User: The target is a thioredoxin family protein from Evansella clarkii: MMLNCFLWEGKILKKINSGRELSKIIEDSREPLLVYAFTPMCGTCRLAKQLLVVLEQTEGVPAIIEIDINYFKEEAAKWEISSVPCLLYIENSELRDKVYAFESVTKLYSFAKEQ

The starting minibinder is: GESPLERIRRLFREFLEKMLKLYEEKGKKSKERKKEAKEAFEKFFKAFRKEYKKLKEEEKEIAILFLSGAVALFREVLN

In silico complex, binder last:
């Protein structure tokens, strides 16, 4: 059951562990990307991830990847990420917009779709 | 066919699509929209409970994520 195996592995969002890998994915993408920045010690980041897992199951939502911001200090500075959780909309290798509020599934859905 | 977890995922996606459509139709008669949302949630939750009982223990945490998201979205559509 290939679909069950992917969901069951407990990693629904693809995690990227290096700046080089992240840069390659962004440069190679012909479609918008959502980048979710978090830290392991952030309590609200767990709730944010739960909402993003839901969004990933929604048709038309860009691919969502996650990064532990502790390992992406250059990216944090470049994109002016001031806190976590943070969701970044990247298109054509450029940051188009970002949000820090994870209180509403419908607002996150609008953010993902309306760029 | 489908496994119980695959069926829950499909039920969840169908529910999401319905809720997001109702959300995008703001301005429609509020009473009718709320009625449709409630009926859809009741149908989803009834089917969810049936399939949840069949899940392996390791699959239950994922199913609860789907239920939690469904409840959150349902509350937003009702408001």
């Amino acid at each position: 059951m290939m679909l069950n195996c992917f969901l069951w592995e407990g990693k629904i969002l693809k995690k990227i562990n290096s700046g080089r890998e992240l840069s390659k994915i962004i440069e190679d993408s012909r479609e918008p990307l959502l980048v979710y920045a978090f830290t392991p010690m952030c309590g609200t980041c767990r709730l944010a991830k739960q909402l993003l897992v839901v969004l990933e199951q929604t048709e038309g939502v860009p691919a969502i990847i996650e990064i532990d911001i502790n390992y992406f200090k250059e990216e944090a500075a470049k994109w002016e990420i001031s806190s976590v959780p943070c969701l970044l909309y990247i298109e054509n290798s450029e940051l188009r917009d970002k949000v820090y509020a994870f209180e509403s599934v419908t607002k996150l859905y609008s953010f993902a779709k309306e760029q | 066919g489908e496994s119980p977890l695959e069926r829950i995922r499909r039920l969840f996606r169908e529910f999401l699509e319905k809720m997001l459509k109702l959300y995008e139709e703001k301005g429609k008669k509020s009473k009718e929209r709320k009625k449709e949302a409630k009926e859809a949630f009741e149908k989803f939750f009834k089917a969810f409970r049936k399939e949840y009982k069949k899940l392996k223990e390791e699959e239950k945490e994922i199913a609860i994520l789907f239920l939690s998201g469904a409840v959150a979205l349902f509350r937003e559509v009702l408001n």

Where do they meet?

Reply: Binder helices 1 and 3 lie against a target helix bearing Gln50, Val53, Val54 and Gln57, and reach the target's Ser104, Val105 and Thr106. Every structure and binding effect here is predicted by computation, not measured.

User: Edits are to the binder, with the best design so far as the parent sequence. What does E58S/L65F do?

Reply: Both sit on helix 3. Glu58 has no steady contact, while Leu65 grazes target Gln50, Val53 and Val54. Predicted affinity falls, and no reliable pose emerges. The ring may crowd the target helix, but the edits cannot be separated.

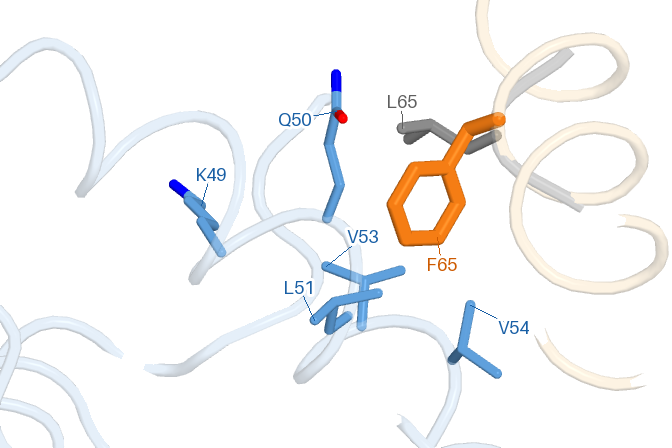
L65F overlaid on the parent pose near target Gln50, Val53 and Val54, with the old side chain gray, the new one orange and target residues blue. Throughout, dashed lines are the polar contacts of just the one model drawn; the text goes by what most predictions agree on, which may be fewer bonds.

User: What about L16I?

Reply: Leu16, on helix 1, rests against target Val54. Predicted affinity rises sharply, and this becomes the parent sequence. Ile16 touches both Val54 and Gln57, while binder Leu5 and Glu6 reach target Trp8. Branching nearer the backbone probably fits this surface better at the same size.

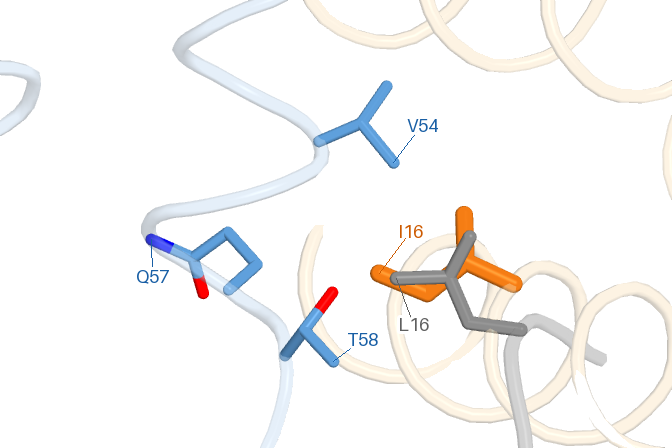
L16I beside target Val54, Gln57 and Thr58.

User: And R13T/L20G?

Reply: On helix 1, Arg13 hydrogen-bonds to target Gln57, and Leu20 leans on target Thr58 and Tyr109. The predicted loss is large, with no dependable pose. Both side chains lose reach, and glycine may also loosen the helix.

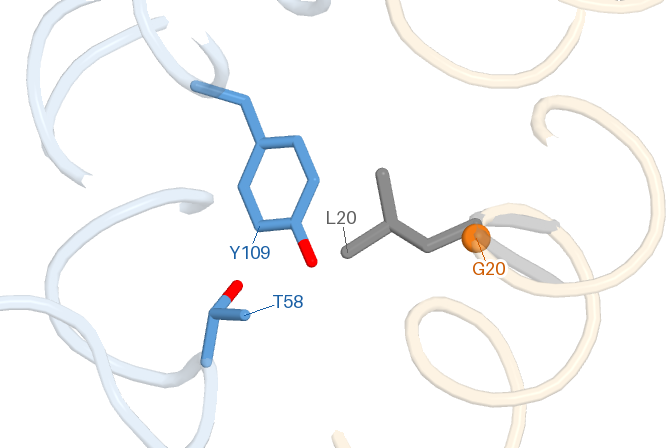
L20G overlaid on the parent pose near target Thr58 and Tyr109.

User: How does R9L fare?

Reply: Arg9, on helix 1, lies against target Gln57 and hydrogen-bonds to it. Predicted affinity is lower. Leu9 touches target Lys11 and Gln57 but cannot supply that bond, a likely cost. Binder Ile16 and Phe66 also slip off Gln57.

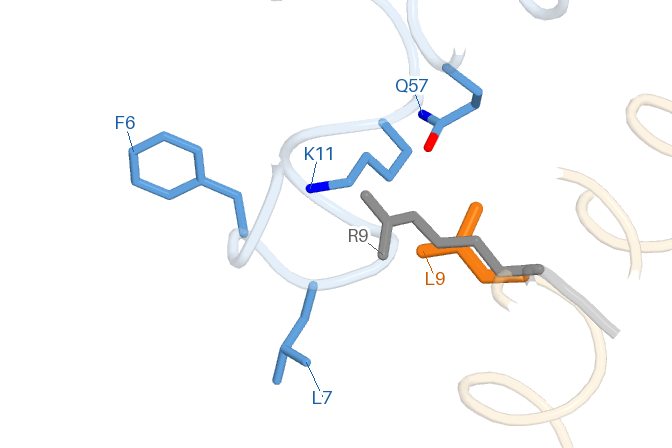
R9L with target Lys11 and Gln57.

User: What happens with I16R?

Reply: Ile16 nestles against target Val54 and Gln57. Arginine is predicted to be severely damaging, and the complex has no trustworthy pose. A long, charged side chain probably cannot settle against nonpolar Val54.

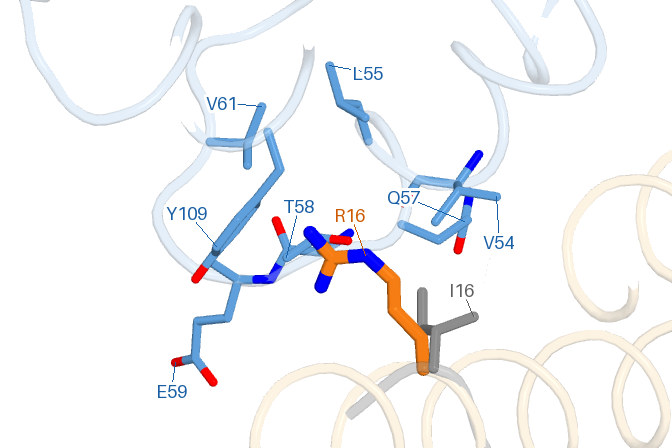
I16R overlaid on the parent pose near target Val54, Gln57 and Thr58.

User: What does E76F do?

Reply: Glu76, late in helix 3, hydrogen-bonds to target Ser104 and Thr106 and to the backbone of Val105 and Thr106. Predicted affinity falls steeply. Phe76 still touches Ser104 and Val105, but the bonds vanish. A carboxylate suits the hydroxyls and backbone amides at the start of a helix, and a ring apparently cannot replace it.

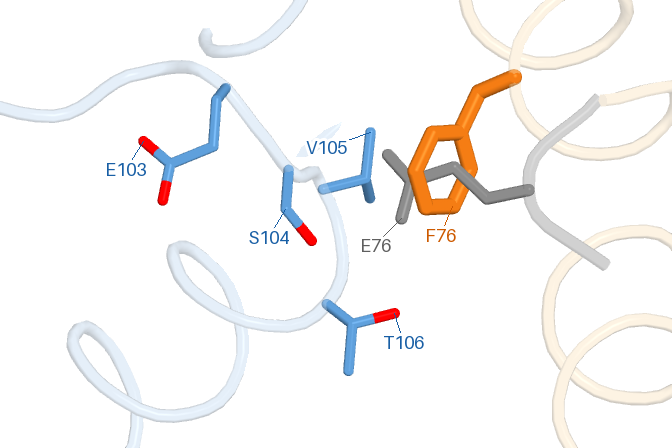
E76F beside target Ser104, Val105 and Thr106.

User: And R9N/E24T?

Reply: Arg9 bonds to and rests on target Gln57, while Glu24, farther along helix 1, hydrogen-bonds to target Tyr109. The pair brings a large predicted loss. Asn9 keeps a bond to Gln57 and touches target Trp8, but no longer packs against Gln57, and Thr24 has no steady partner. Either shortening could be responsible.

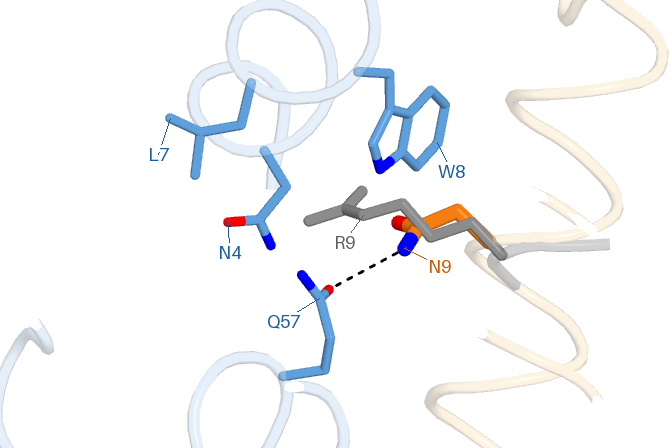
R9N with target Trp8 and Gln57.

User: What about A70K?

Reply: Ala70, on helix 3, just brushes target Val54. Predicted affinity is far lower, and no convincing pose forms. That light contact may mark a tight space with no room for lysine or its charge.

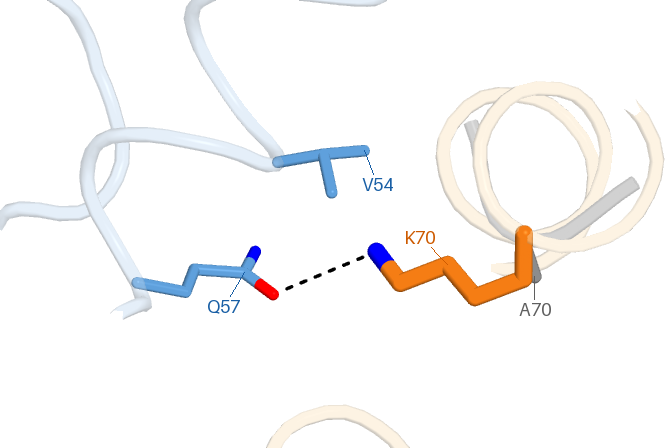
A70K near target Val54 and Gln57.

User: How does R13T do alone?

Reply: Arg13 hydrogen-bonds to target Gln57. The edit is predicted to be very damaging. Thr13 hardly reaches Gln57, the binder shifts, and its Arg9 and Ile16 stop packing there. Arginine's reach seems to secure the pose, and losing it could account for the R13T/L20G result even without the glycine.

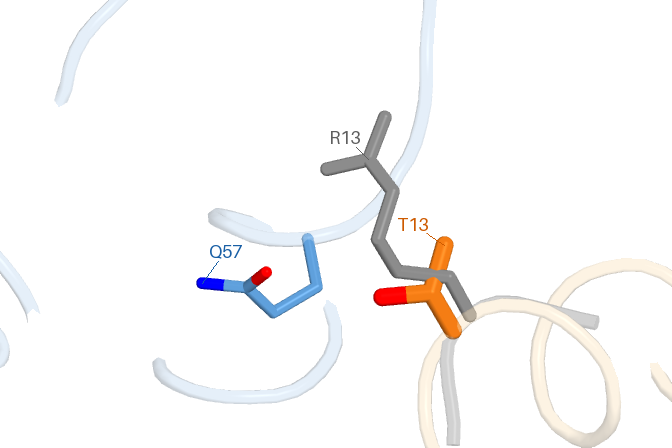
R13T beside target Gln57.

User: And I16V/E59A?

Reply: Ile16 contacts target Val54 and Gln57, while the binder's Glu59, on helix 3, has no steady partner. Predicted affinity drops a long way. Val16 keeps only Val54, Ala59 remains out of steady contact, and binder Glu17 sits near the like-charged target Glu59. Valine may be too short, though this round does not isolate it.

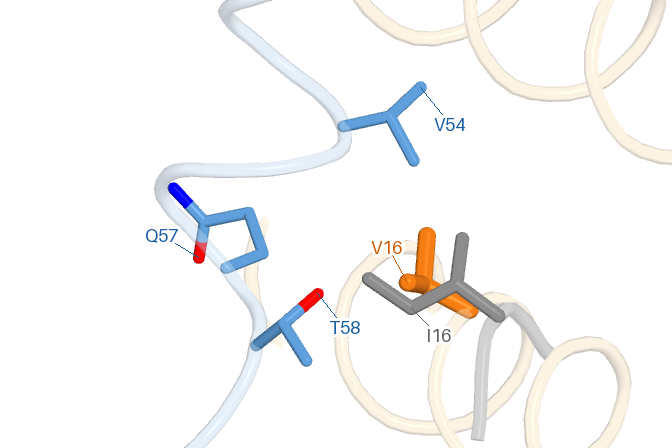
I16V with target Val54, Gln57 and Thr58.

User: What does G69A do?

Reply: Gly69, on helix 3, skims target Gln50 and Val54. The result is a large predicted loss, without a reliable pose. Alanine generally favors helices, so the likelier problem is space: even a methyl group may hold binder and target apart.

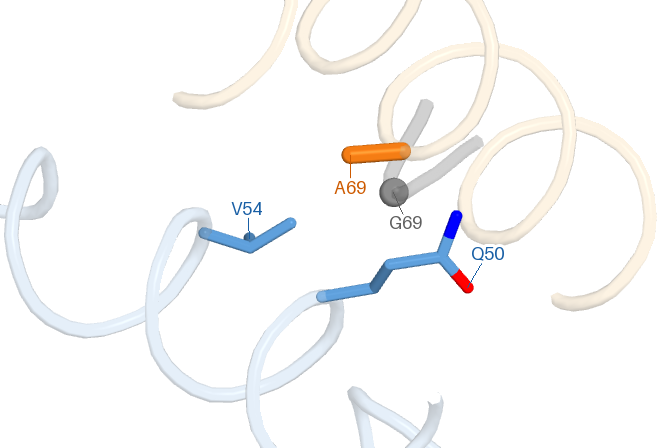
G69A near target Gln50 and Val54.

User: What about I62K?

Reply: Ile62, on helix 3, lies against Trp8 and Ile12 in a target loop. The edit is predicted to be advantageous and joins the parent sequence. Lys62 keeps the Ile12 contact and hydrogen-bonds to the backbone of target Gly10, while binder Leu65 gains target Ile12 and Lys49. Lysine probably suits this loop because its carbon chain can pack while its amine reaches a carbonyl.

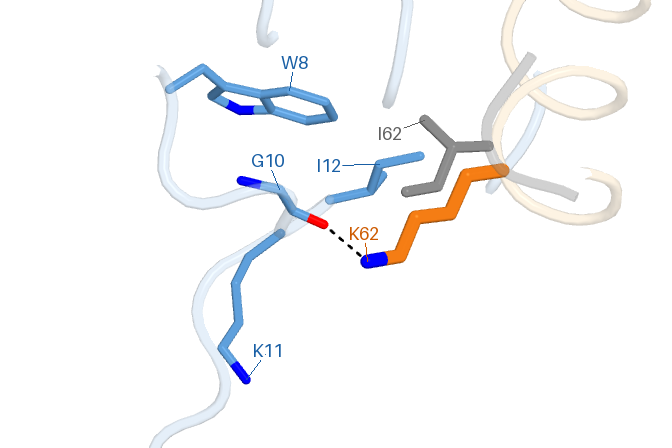
I62K with target Trp8, Gly10 and Ile12.

User: How does F66V/A72L fare?

Reply: On helix 3, Phe66 spans target Trp8, Ile12, Val53 and Gln57, while Ala72 grazes target Leu51 and Val105. Predicted affinity is lower. Leu72 reaches target Leu47, Gln50 and Leu51, but Val66 retains only Trp8, and binder Lys62 loses its backbone bond. Removing the ring may outweigh what leucine adds.

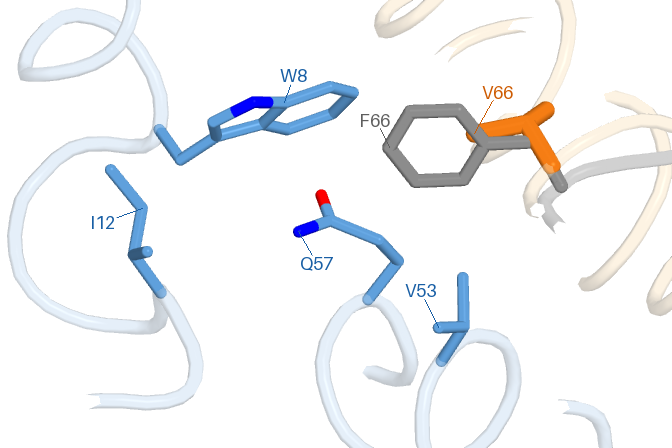
F66V with target Trp8, Ile12, Val53 and Gln57.

User: And F12L/F66I?

Reply: Phe12, on helix 1, covers target Val53, Val54 and Gln57, and Phe66 bridges that helix and the target's Trp8 loop. Predicted affinity falls sharply. Leu12 keeps only Gln57, Ile66 keeps only target Ile12, and binder Arg9 and Lys62 lose their hydrogen bonds. Smaller side chains probably underfill the interface, though each edit's share is unknown.

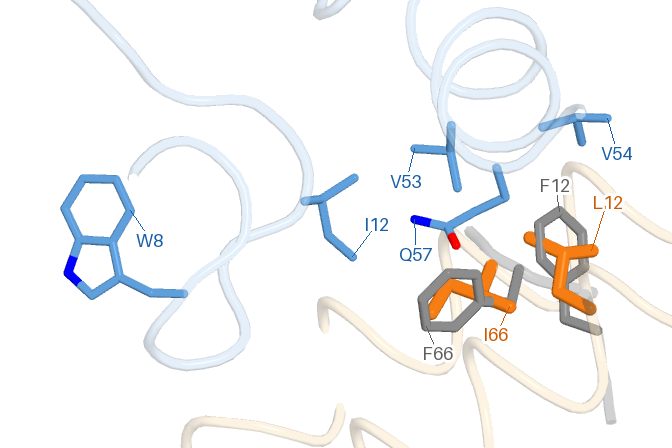
F12L and F66I with target Trp8, Ile12, Val53, Val54 and Gln57.

User: What happens with S68K/A72L?

Reply: On helix 3, Ser68 touches target Gln50, and Ala72 only just meets target Leu51 and Val105. This is a predicted gain, and the parent sequence takes both edits. Lys68 stays on Gln50, Leu72 packs against Gln50 and Leu51, and binder Leu73 gains target Val54. Leucine plausibly fills spare nonpolar space, here with Phe66 intact, but neither edit is tested alone.

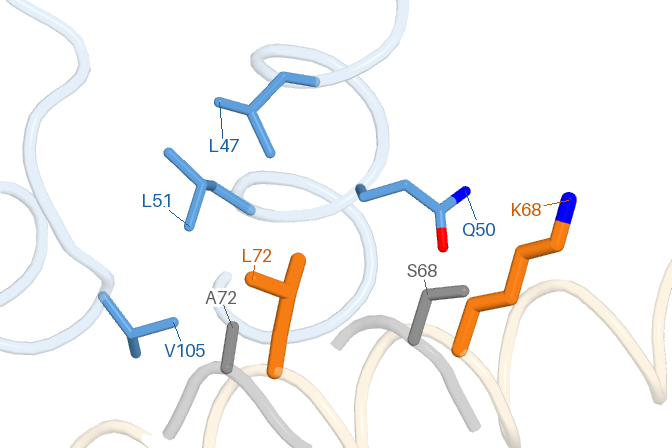
S68K and A72L with target Leu47, Gln50, Leu51 and Val105.

User: What does R9L do in this parent sequence?

Reply: Arg9 now rests on target Trp8 as well as Gln57, and still bonds to Gln57. Predicted affinity is much lower. Leu9 touches both but lacks the bond, and binder Arg13 loses its bond to the Gln57 backbone and its salt bridge with target Glu59. The arginines may act as a network, which could explain the greater cost this time.

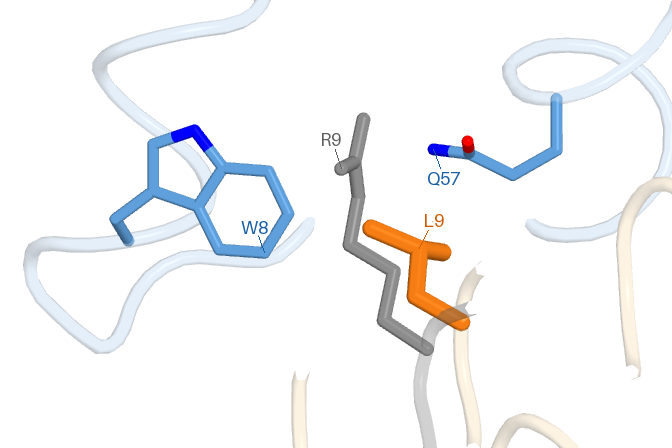
R9L with target Trp8 and Gln57.

User: And R13L/E76G?

Reply: Arg13 bonds to target Gln57, including its backbone, and pairs with target Glu59. Glu76 holds the target's Ser104 to Thr106 stretch. The combination is predicted to be highly damaging, leaving no credible pose. Neither replacement has a polar side chain, so both anchors are presumably lost.

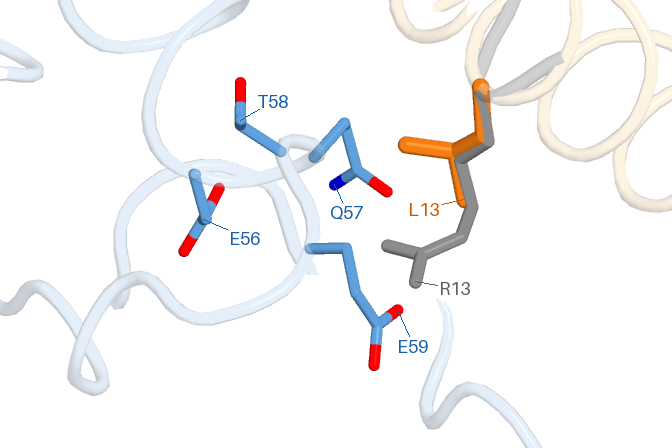
R13L overlaid on the parent pose near target Gln57 and Glu59.

User: What about F12Y?

Reply: Phe12 sits against target Val53, Val54 and Gln57. Predicted affinity falls a great deal. Tyr12 keeps only Gln57 and the pose moves, drawing binder Glu24 to target Tyr109 while Arg9 and Ile16 stop packing on Gln57. The added hydroxyl probably fits poorly beside the nonpolar valines.

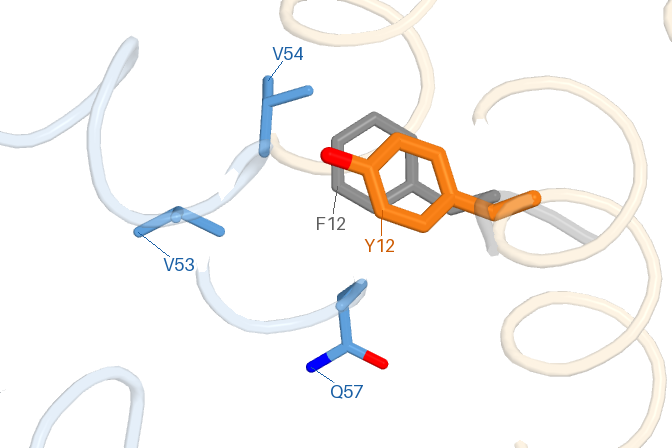
F12Y beside target Val53, Val54 and Gln57.

User: And F12Y/K62Y?

Reply: Phe12 has those same partners, while Lys62 bonds to the backbone of target Gly10 and touches Ile12. The predicted loss is large. The pose shifts, Tyr12 again keeps only Gln57, and Tyr62 merely grazes target Phe6 and Gly10, without the backbone bond. Since F12Y alone is predicted to be so costly, the effect of K62Y is unclear.

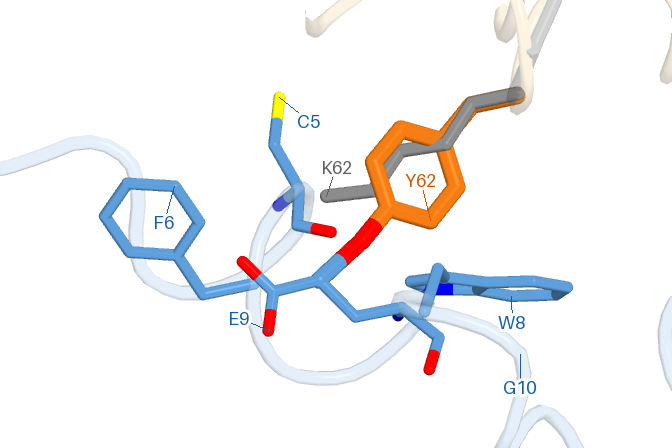
K62Y, with the parent binder overlaid on the new pose, near target Phe6, Trp8 and Gly10.

User: Which design is best overall?

Reply: The one carrying L16I/I62K/S68K/A72L. Its predicted affinity is far higher than the starting design's, and its interface is modelled with confidence.

Its sequence is: GESPLERIRRLFREFIEKMLKLYEEKGKKSKERKKEAKEAFEKFFKAFRKEYKKLKEEEKEKAILFLKGAVLLFREVLN

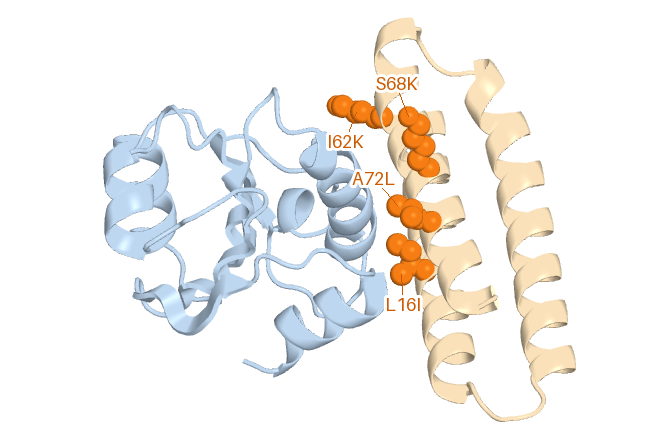
The final complex, with the target pale blue, the binder pale orange and side chains that differ from the start as orange spheres.

User: So what does this target want from a binder?

Reply: The predictions favor close nonpolar packing around target Val53 and Val54, flanked by polar anchors. On the binder, that means phenylalanine at 12, isoleucine at 16 and probably phenylalanine at 66, which is only changed alongside other edits. Long, polar Arg9 and Arg13 engage target Gln57, with Arg13 also reaching target Glu59, while Glu76 accepts hydrogen bonds from the target's Ser104 to Thr106 stretch. Lys62 suits the backbone of the target's Gly10 loop, and Lys68 and Leu72 are favored as a pair beside target Gln50 and Leu51.

The predictions argue against added bulk at binder Gly69 and Ala70, a hydroxyl on the ring at 12, arginine at 16, and short or nonpolar replacements for the anchors at 9, 13 and 76.